# Fitting a minibinder to a Streptomyces DUF3558 protein

Let's begin with a tryptophan. It sits on a strand of our target, a DUF3558 domain-containing protein from Streptomyces, in a site that also offers arginines, glutamates and a loop leucine.

Here is the target, which may be one domain of the protein: MAVPAKVCDGSLAGNLVSPLPGDHGTAYSEEAQGFTGESTTGFCSVRGGGLTVRISYRLWSGDFYKDEAIEELITADGRQALKVGTAKGYASDTSGALFVPCPKNDDLESKVQVQAEYLKHDDAKDNGTEGFRDLTAATARYVAQDLLGCEGAESLSEPNP

And here is our starting minibinder, 63 residues long: SDYTEEELIDKYTKEALEMIKGQNLKDWFAYYKVEYDGEDYILNLFFVKEDGEWKLSSASLEQ

The predicted pose of the binder on its target:
Amino acid sequence: MAVPAKVCDGSLAGNLVSPLPGDHGTAYSEEAQGFTGESTTGFCSVRGGGLTVRISYRLWSGDFYKDEAIEELITADGRQALKVGTAKGYASDTSGALFVPCPKNDDLESKVQVQAEYLKHDDAKDNGTEGFRDLTAATARYVAQDLLGCEGAESLSEPNP
Amino acid sequence: SDYTEEELIDKYTKEALEMIKGQNLKDWFAYYKVEYDGEDYILNLFFVKEDGEWKLSSASLEQ
């Protein structure tokens, strides 16, 4: 079944999710909230091929996700480090996450947690790491640049010279 | 699991509220993988901060 050219209320390119849900027979559907407009949290569920991928973001105060805590998350079993500009996180064959510096209001240490993961899969998709790296990075760019306007977010999309 | 939908909502609302207490945000989304009626579901919880207090704004149980 074909994935639309854009998903999550038009916020993300569909080719970011098409490798993950698969396209073996089940019709595409999605549910999204907070991926457009003003919010500090949101999700998008993308369904197809017997799989569900949940993409989400949440803004945290700086006291909650300090760099040391993030490094511990990165080193857990089955995770591969993921770095995009100033953002740090991980990807695995079932998930990806990025923690993006996002100073808001009076909290200069706040971060947005961007996460993508399988919620429902009838089969294990053991080779999803590259797909989750790409989806998580693109979602972090969109959320930090277009939704939240995080200071320094332009570094997430610029190639190194 | 033998939990009713209301019991699942109550249990995870308490967990989410404890996690987000002290956060200076206007809204919050949490979701949990739960067992309901012998099957796997996702419990979605949305919170809003009203007058300095977090309130559950909506909840849904999706498969």

Every structure and binding effect you will hear about is computed, and none is measured.

The binder's first helix and the following loop meet that tryptophan, the target's Trp60, while its strands reach across to the target's Arg54 and Leu119. Each variant carries one substitution and is compared with the reference, the best design so far.

## 1. I42F

Predicted binding with I42F improves greatly. On the binder's second strand, Ile42 packs against the target's Leu119, and phenylalanine keeps that contact while reaching the target's Arg54. A flat ring plausibly suits both neighbours, although the interface also shifts elsewhere, with the binder's Lys33 gaining a salt bridge to the target's Glu117. This becomes the reference.

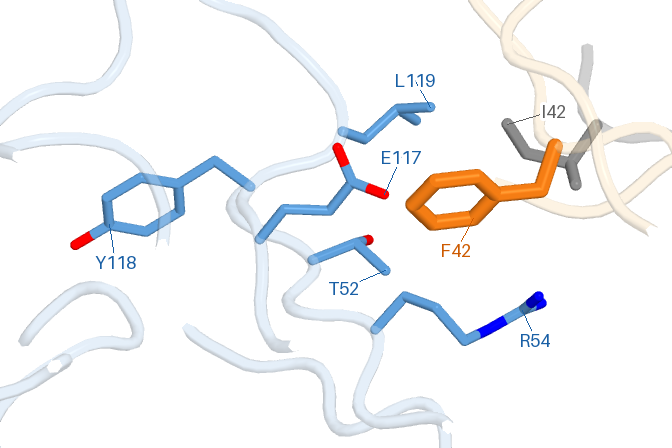
I42F near the target's Arg54 and Leu119, with the old side chain gray, the new one orange and target residues blue. These views use one predicted model apiece and draw its polar contacts as dashes; a bond that most other predictions lack is treated as absent in the text.

## 2. F29L

Variant F29L is predicted to bind much more loosely than the reference. Phe29, on the binder's first strand, packs on the target's Thr41 and Phe43 and makes backbone hydrogen bonds to Thr41 and Arg58. Leucine keeps the packing but loses the Arg58 bond, so perhaps the ring's shape helps seat this strand. We keep phenylalanine.

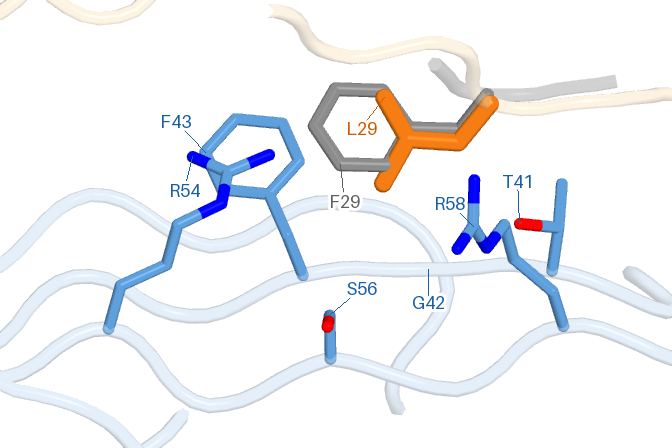
F29L beside the target's Thr41, Phe43 and Arg58.

## 3. F29R

So here's the story with F29R: it is expected to bind far worse. Arginine finds a hydrogen bond to the target's Gln33, but gives up the packing on Phe43 and both backbone bonds. A flexible, charged chain seems a poor stand-in for the ring, and the reference stays.

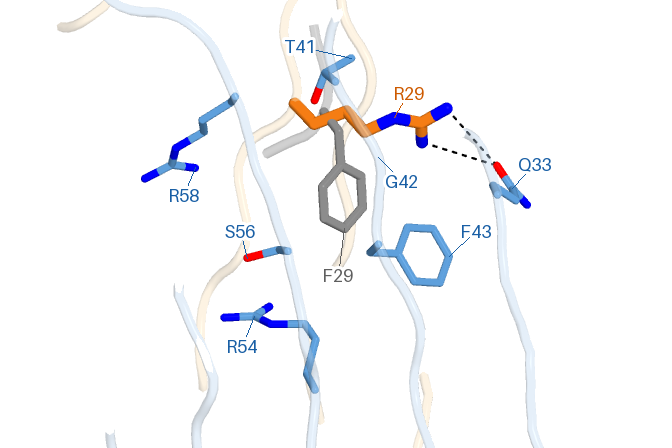
F29R among the target's Gln33, Thr41 and Phe43.

## 4. M19T

Modelled binding with M19T worsens sharply. Met19, in the binder's first helix, rests on the target's Trp60. Threonine still touches it, while the binder's Trp28 loses the target's Leu59. A short, polar side chain probably covers the indole less well, and it is less comfortable in a helix. Methionine stays.

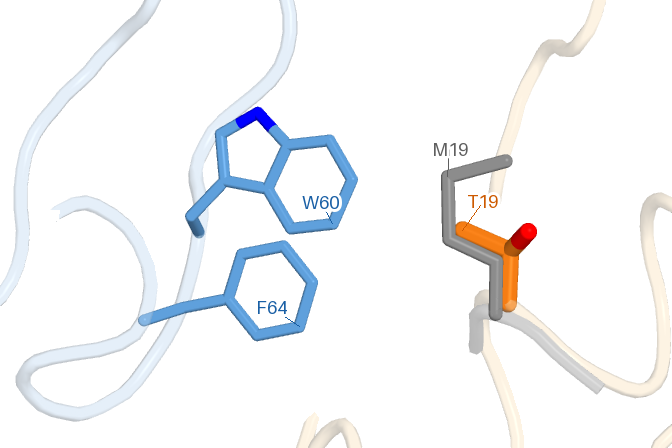
M19T next to the target's Trp60 and Phe64.

## 5. Y41E

For Y41E, the prediction is a much looser binder than the reference. Tyr41, on the binder's second strand, only grazes the target's Leu119, and glutamate makes no lasting contact, so local contacts hardly explain the drop. Packing on the target's Trp60, Leu59 and Arg54 is lost elsewhere, suggesting that tyrosine supports the binder's own shape. We keep it.

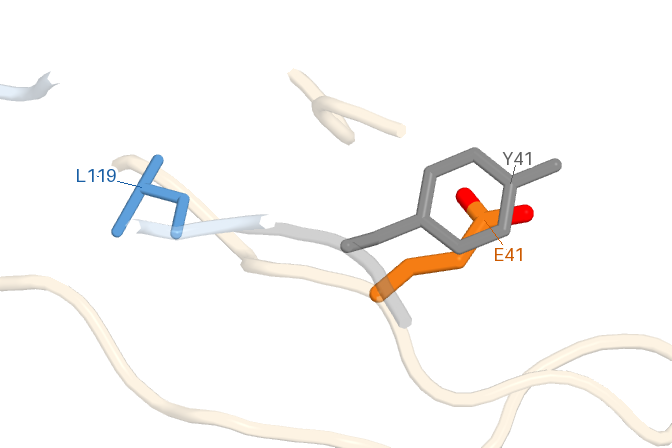
Y41E near the target's Leu119.

## 6. F42W

Here's what we get with F42W: weaker predicted binding. Like the binder's Phe42, tryptophan packs on the target's Arg54 and Leu119, and it adds Glu117 and Tyr118. Yet across the interface, the binder's Trp28 loses the target's Leu59. I read this as a site with room for phenylalanine, where a larger ring may nudge the partners out of line. Phe42 stays.

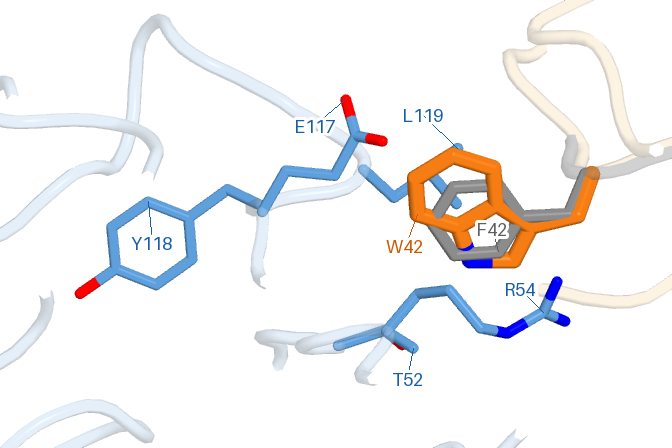
F42W against the target's Arg54, Glu117, Tyr118 and Leu119.

## 7. W28Y

Computed binding with W28Y worsens. Trp28, on the binder's first strand, spans the target's Arg58, Leu59 and Trp60, whereas tyrosine reaches only Arg58 and Trp60. The broader indole probably covers this stretch better, and a new contact from the binder's Met19 to the target's Phe64 does not compensate. We keep tryptophan.

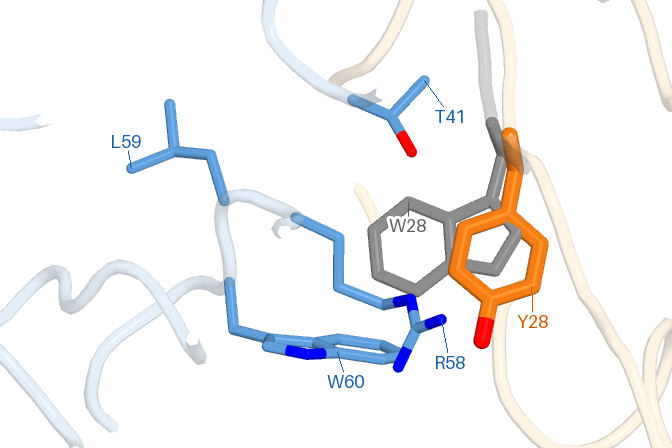
W28Y alongside the target's Arg58, Leu59 and Trp60.

## 8. Y31H

Variant Y31H comes out far looser than the reference in the prediction. Further along the same strand, the binder's Tyr31 packs on the target's Arg54 and Glu117 and hydrogen-bonds to that glutamate. Histidine bonds to both Glu117 and Arg58 but loses the packing. Apparently hydrogen bonds alone cannot replace the larger ring, so tyrosine stays.

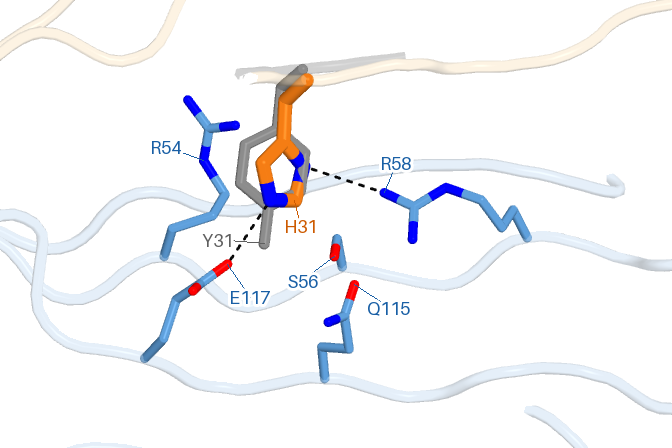
Y31H among the target's Arg54, Arg58 and Glu117.

## 9. F29Y

So here's the story with F29Y: it is predicted to bind much worse. Tyrosine keeps phenylalanine's packing, touches the target's Ser56 and hydrogen-bonds to Arg54. But the backbone bond to the target's Arg58 goes, as do the binder's Lys33 contacts with the target's Glu117 and Leu119. Accommodating the hydroxyl may shift the whole strand. The reference is unchanged.

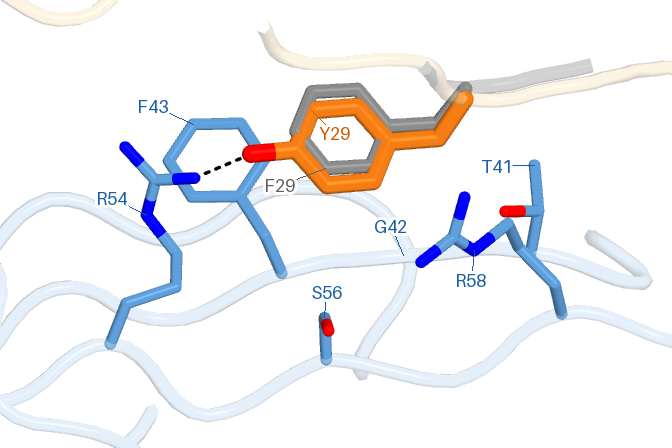
F29Y near the target's Phe43, Arg54, Ser56 and Arg58.

## 10. Q23E

Predicted binding with Q23E falls steeply. Gln23, in the loop after the binder's first helix, packs on the target's Trp60 and hydrogen-bonds to both the backbone and side chain of Ser61. The glutamate variant has no reliable modelled placement, so we cannot compare contacts. Trading an amide that donates hydrogen bonds for a charged acceptor is one possible cause. Glutamine stays.

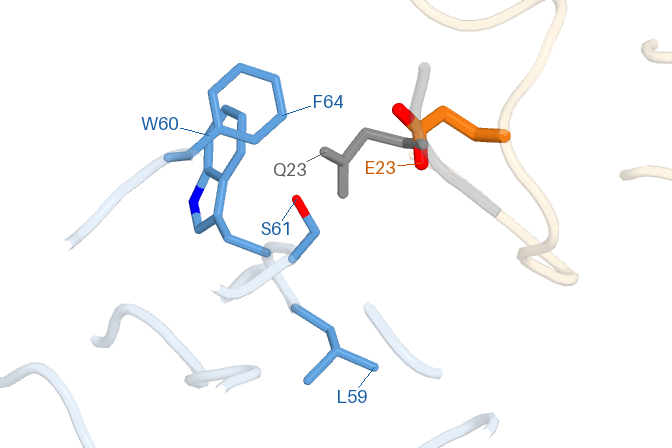
Q23E by the target's Trp60 and Ser61.

## 11. A30E

For A30E, the prediction is a tighter binder than the reference. Ala30, on the binder's first strand, makes no lasting contact with the target, while glutamate forms a salt bridge with the target's Arg58. Other contacts hold, so this charge pairing is the likely explanation. Our new reference is I42F/A30E.

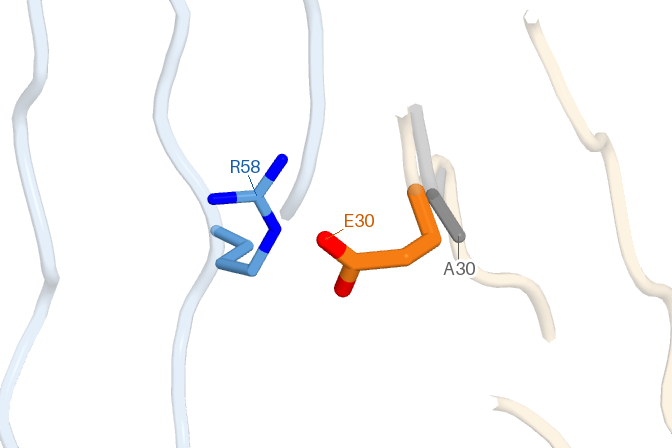
A30E facing the target's Arg58.

## 12. F29L

Here's what we get with F29L on this new reference: worse predicted binding. Leucine touches the target's Gln33 and Gly42 as well as Thr41 and Phe43, but again loses phenylalanine's backbone bond to Arg58. Touching more residues evidently need not mean fitting them better. We keep Phe29.

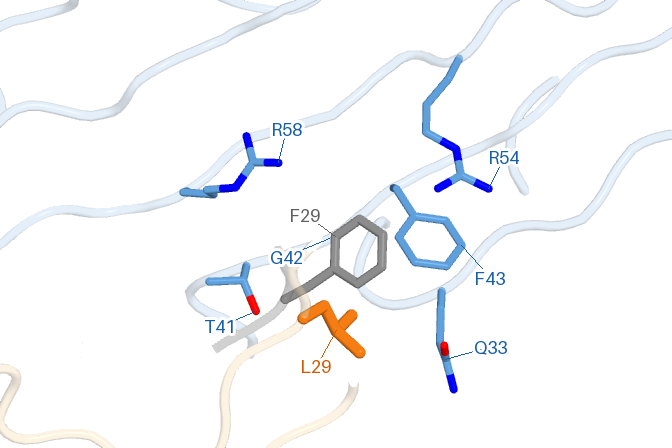
F29L among the target's Gln33, Thr41, Gly42 and Phe43.

## 13. F29N

Modelled binding with F29N worsens. Asparagine keeps the packing and backbone bond at the target's Thr41, but loses Phe43 and the bond to Arg58. A small amide presumably cannot fill the space of a nonpolar ring, and the reference stands.

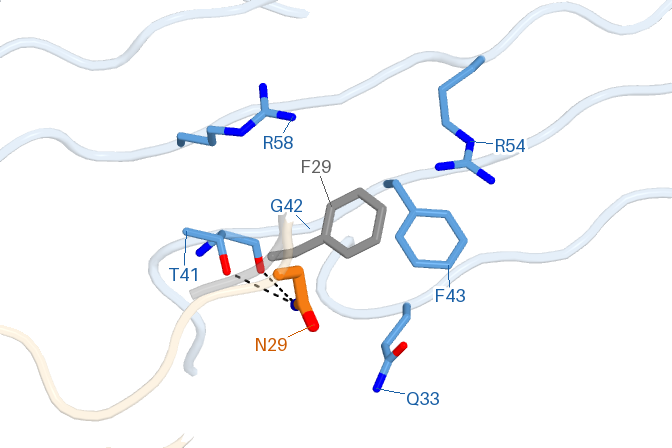
F29N beside the target's Thr41, Phe43 and Arg58.

## 14. L25A

Variant L25A is expected to bind more tightly than the reference. The binder's loop residue Leu25 packs on the target's Thr40 and Leu59, whereas alanine just brushes Thr40. Removing bulk may let the neighbouring strand settle, since the binder's Trp28 now packs on the target's Thr41, and its Glu30 on Arg58.

Notice that the binder's Phe29 loses its packing on the target's Thr41 and its backbone bond to Arg58, so that bond is not essential in itself. We carry I42F/A30E/L25A forward.

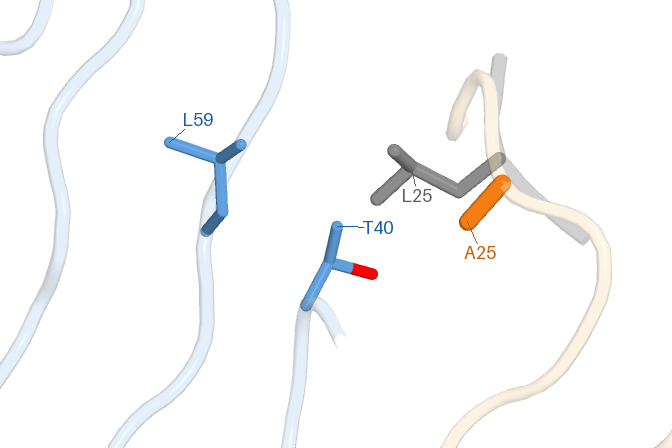
L25A near the target's Thr40 and Leu59.

## 15. Q23K

So here's the story with Q23K: its predicted binding is far worse. Lysine bonds to the backbone of the target's Leu59, but abandons glutamine's contacts with Trp60 and Ser61. The binder's Asn24 also loses its backbone bond to the target's Ser61. With either charge faring badly, this spot seems to favor the neutral amide, which we keep.

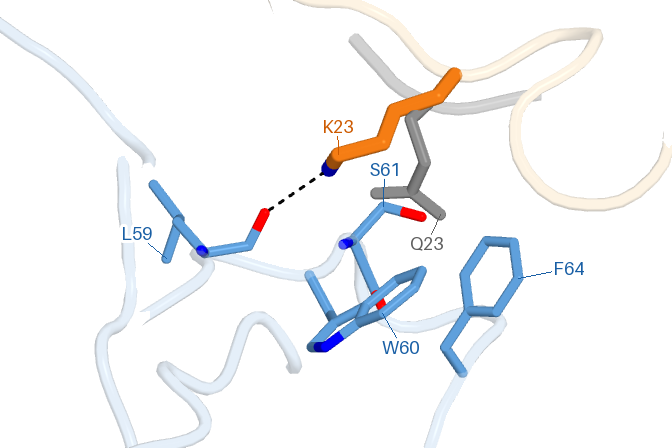
Q23K by the target's Leu59, Trp60 and Ser61.

## 16. Q63D

Computed binding with Q63D holds about level. At the binder's C-terminus, aspartate loses glutamine's packing on the target's Leu119 but keeps the backbone bond to Arg47. That packing seems to matter little, and the reference stays.

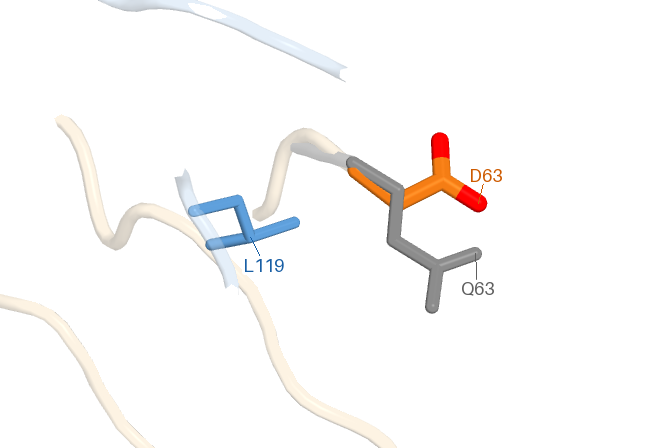
Q63D near the target's Leu119.

## What this target wants

The best design is I42F/A30E/L25A, with a confidently modelled interface and far better predicted binding than the start.

Here is its sequence: SDYTEEELIDKYTKEALEMIKGQNAKDWFEYYKVEYDGEDYFLNLFFVKEDGEWKLSSASLEQ

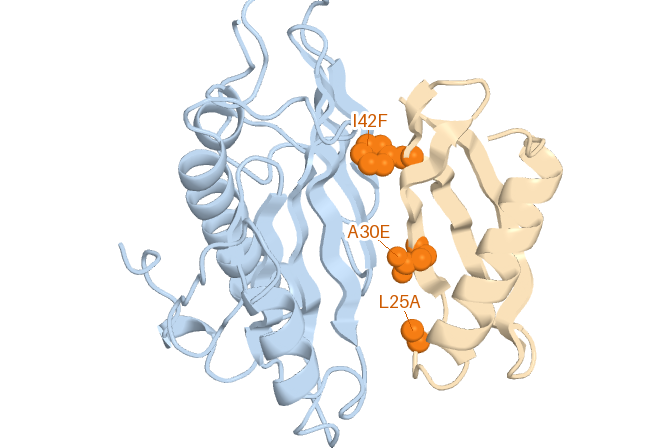
The final complex, with the target pale blue, the binder pale orange and the side chains that differ from the start as orange spheres.

Around the target's Trp60, the predictions favor methionine at binder position 19, tryptophan at 28 and a neutral glutamine at 23, which also bonds to the target's Ser61. The nearby binder loop does better with alanine than leucine at 25.

Across the target's strands, they favor closely fitted rings on the binder: Phe29 on the target's Phe43, Tyr31 on Arg54 and Glu117, and Phe42 between Arg54 and Leu119. They also favor an acid at binder position 30, facing the target's Arg58. The binder's Lys33 and Glu62 form further salt bridges, though neither position was varied.

They argue against charge at binder position 23, smaller side chains at 19, 28 or 31, a larger ring at 42, glutamate in place of Tyr41, and every replacement tried for Phe29. Against this target, how well a side chain fits appears to count for more than how many residues it touches.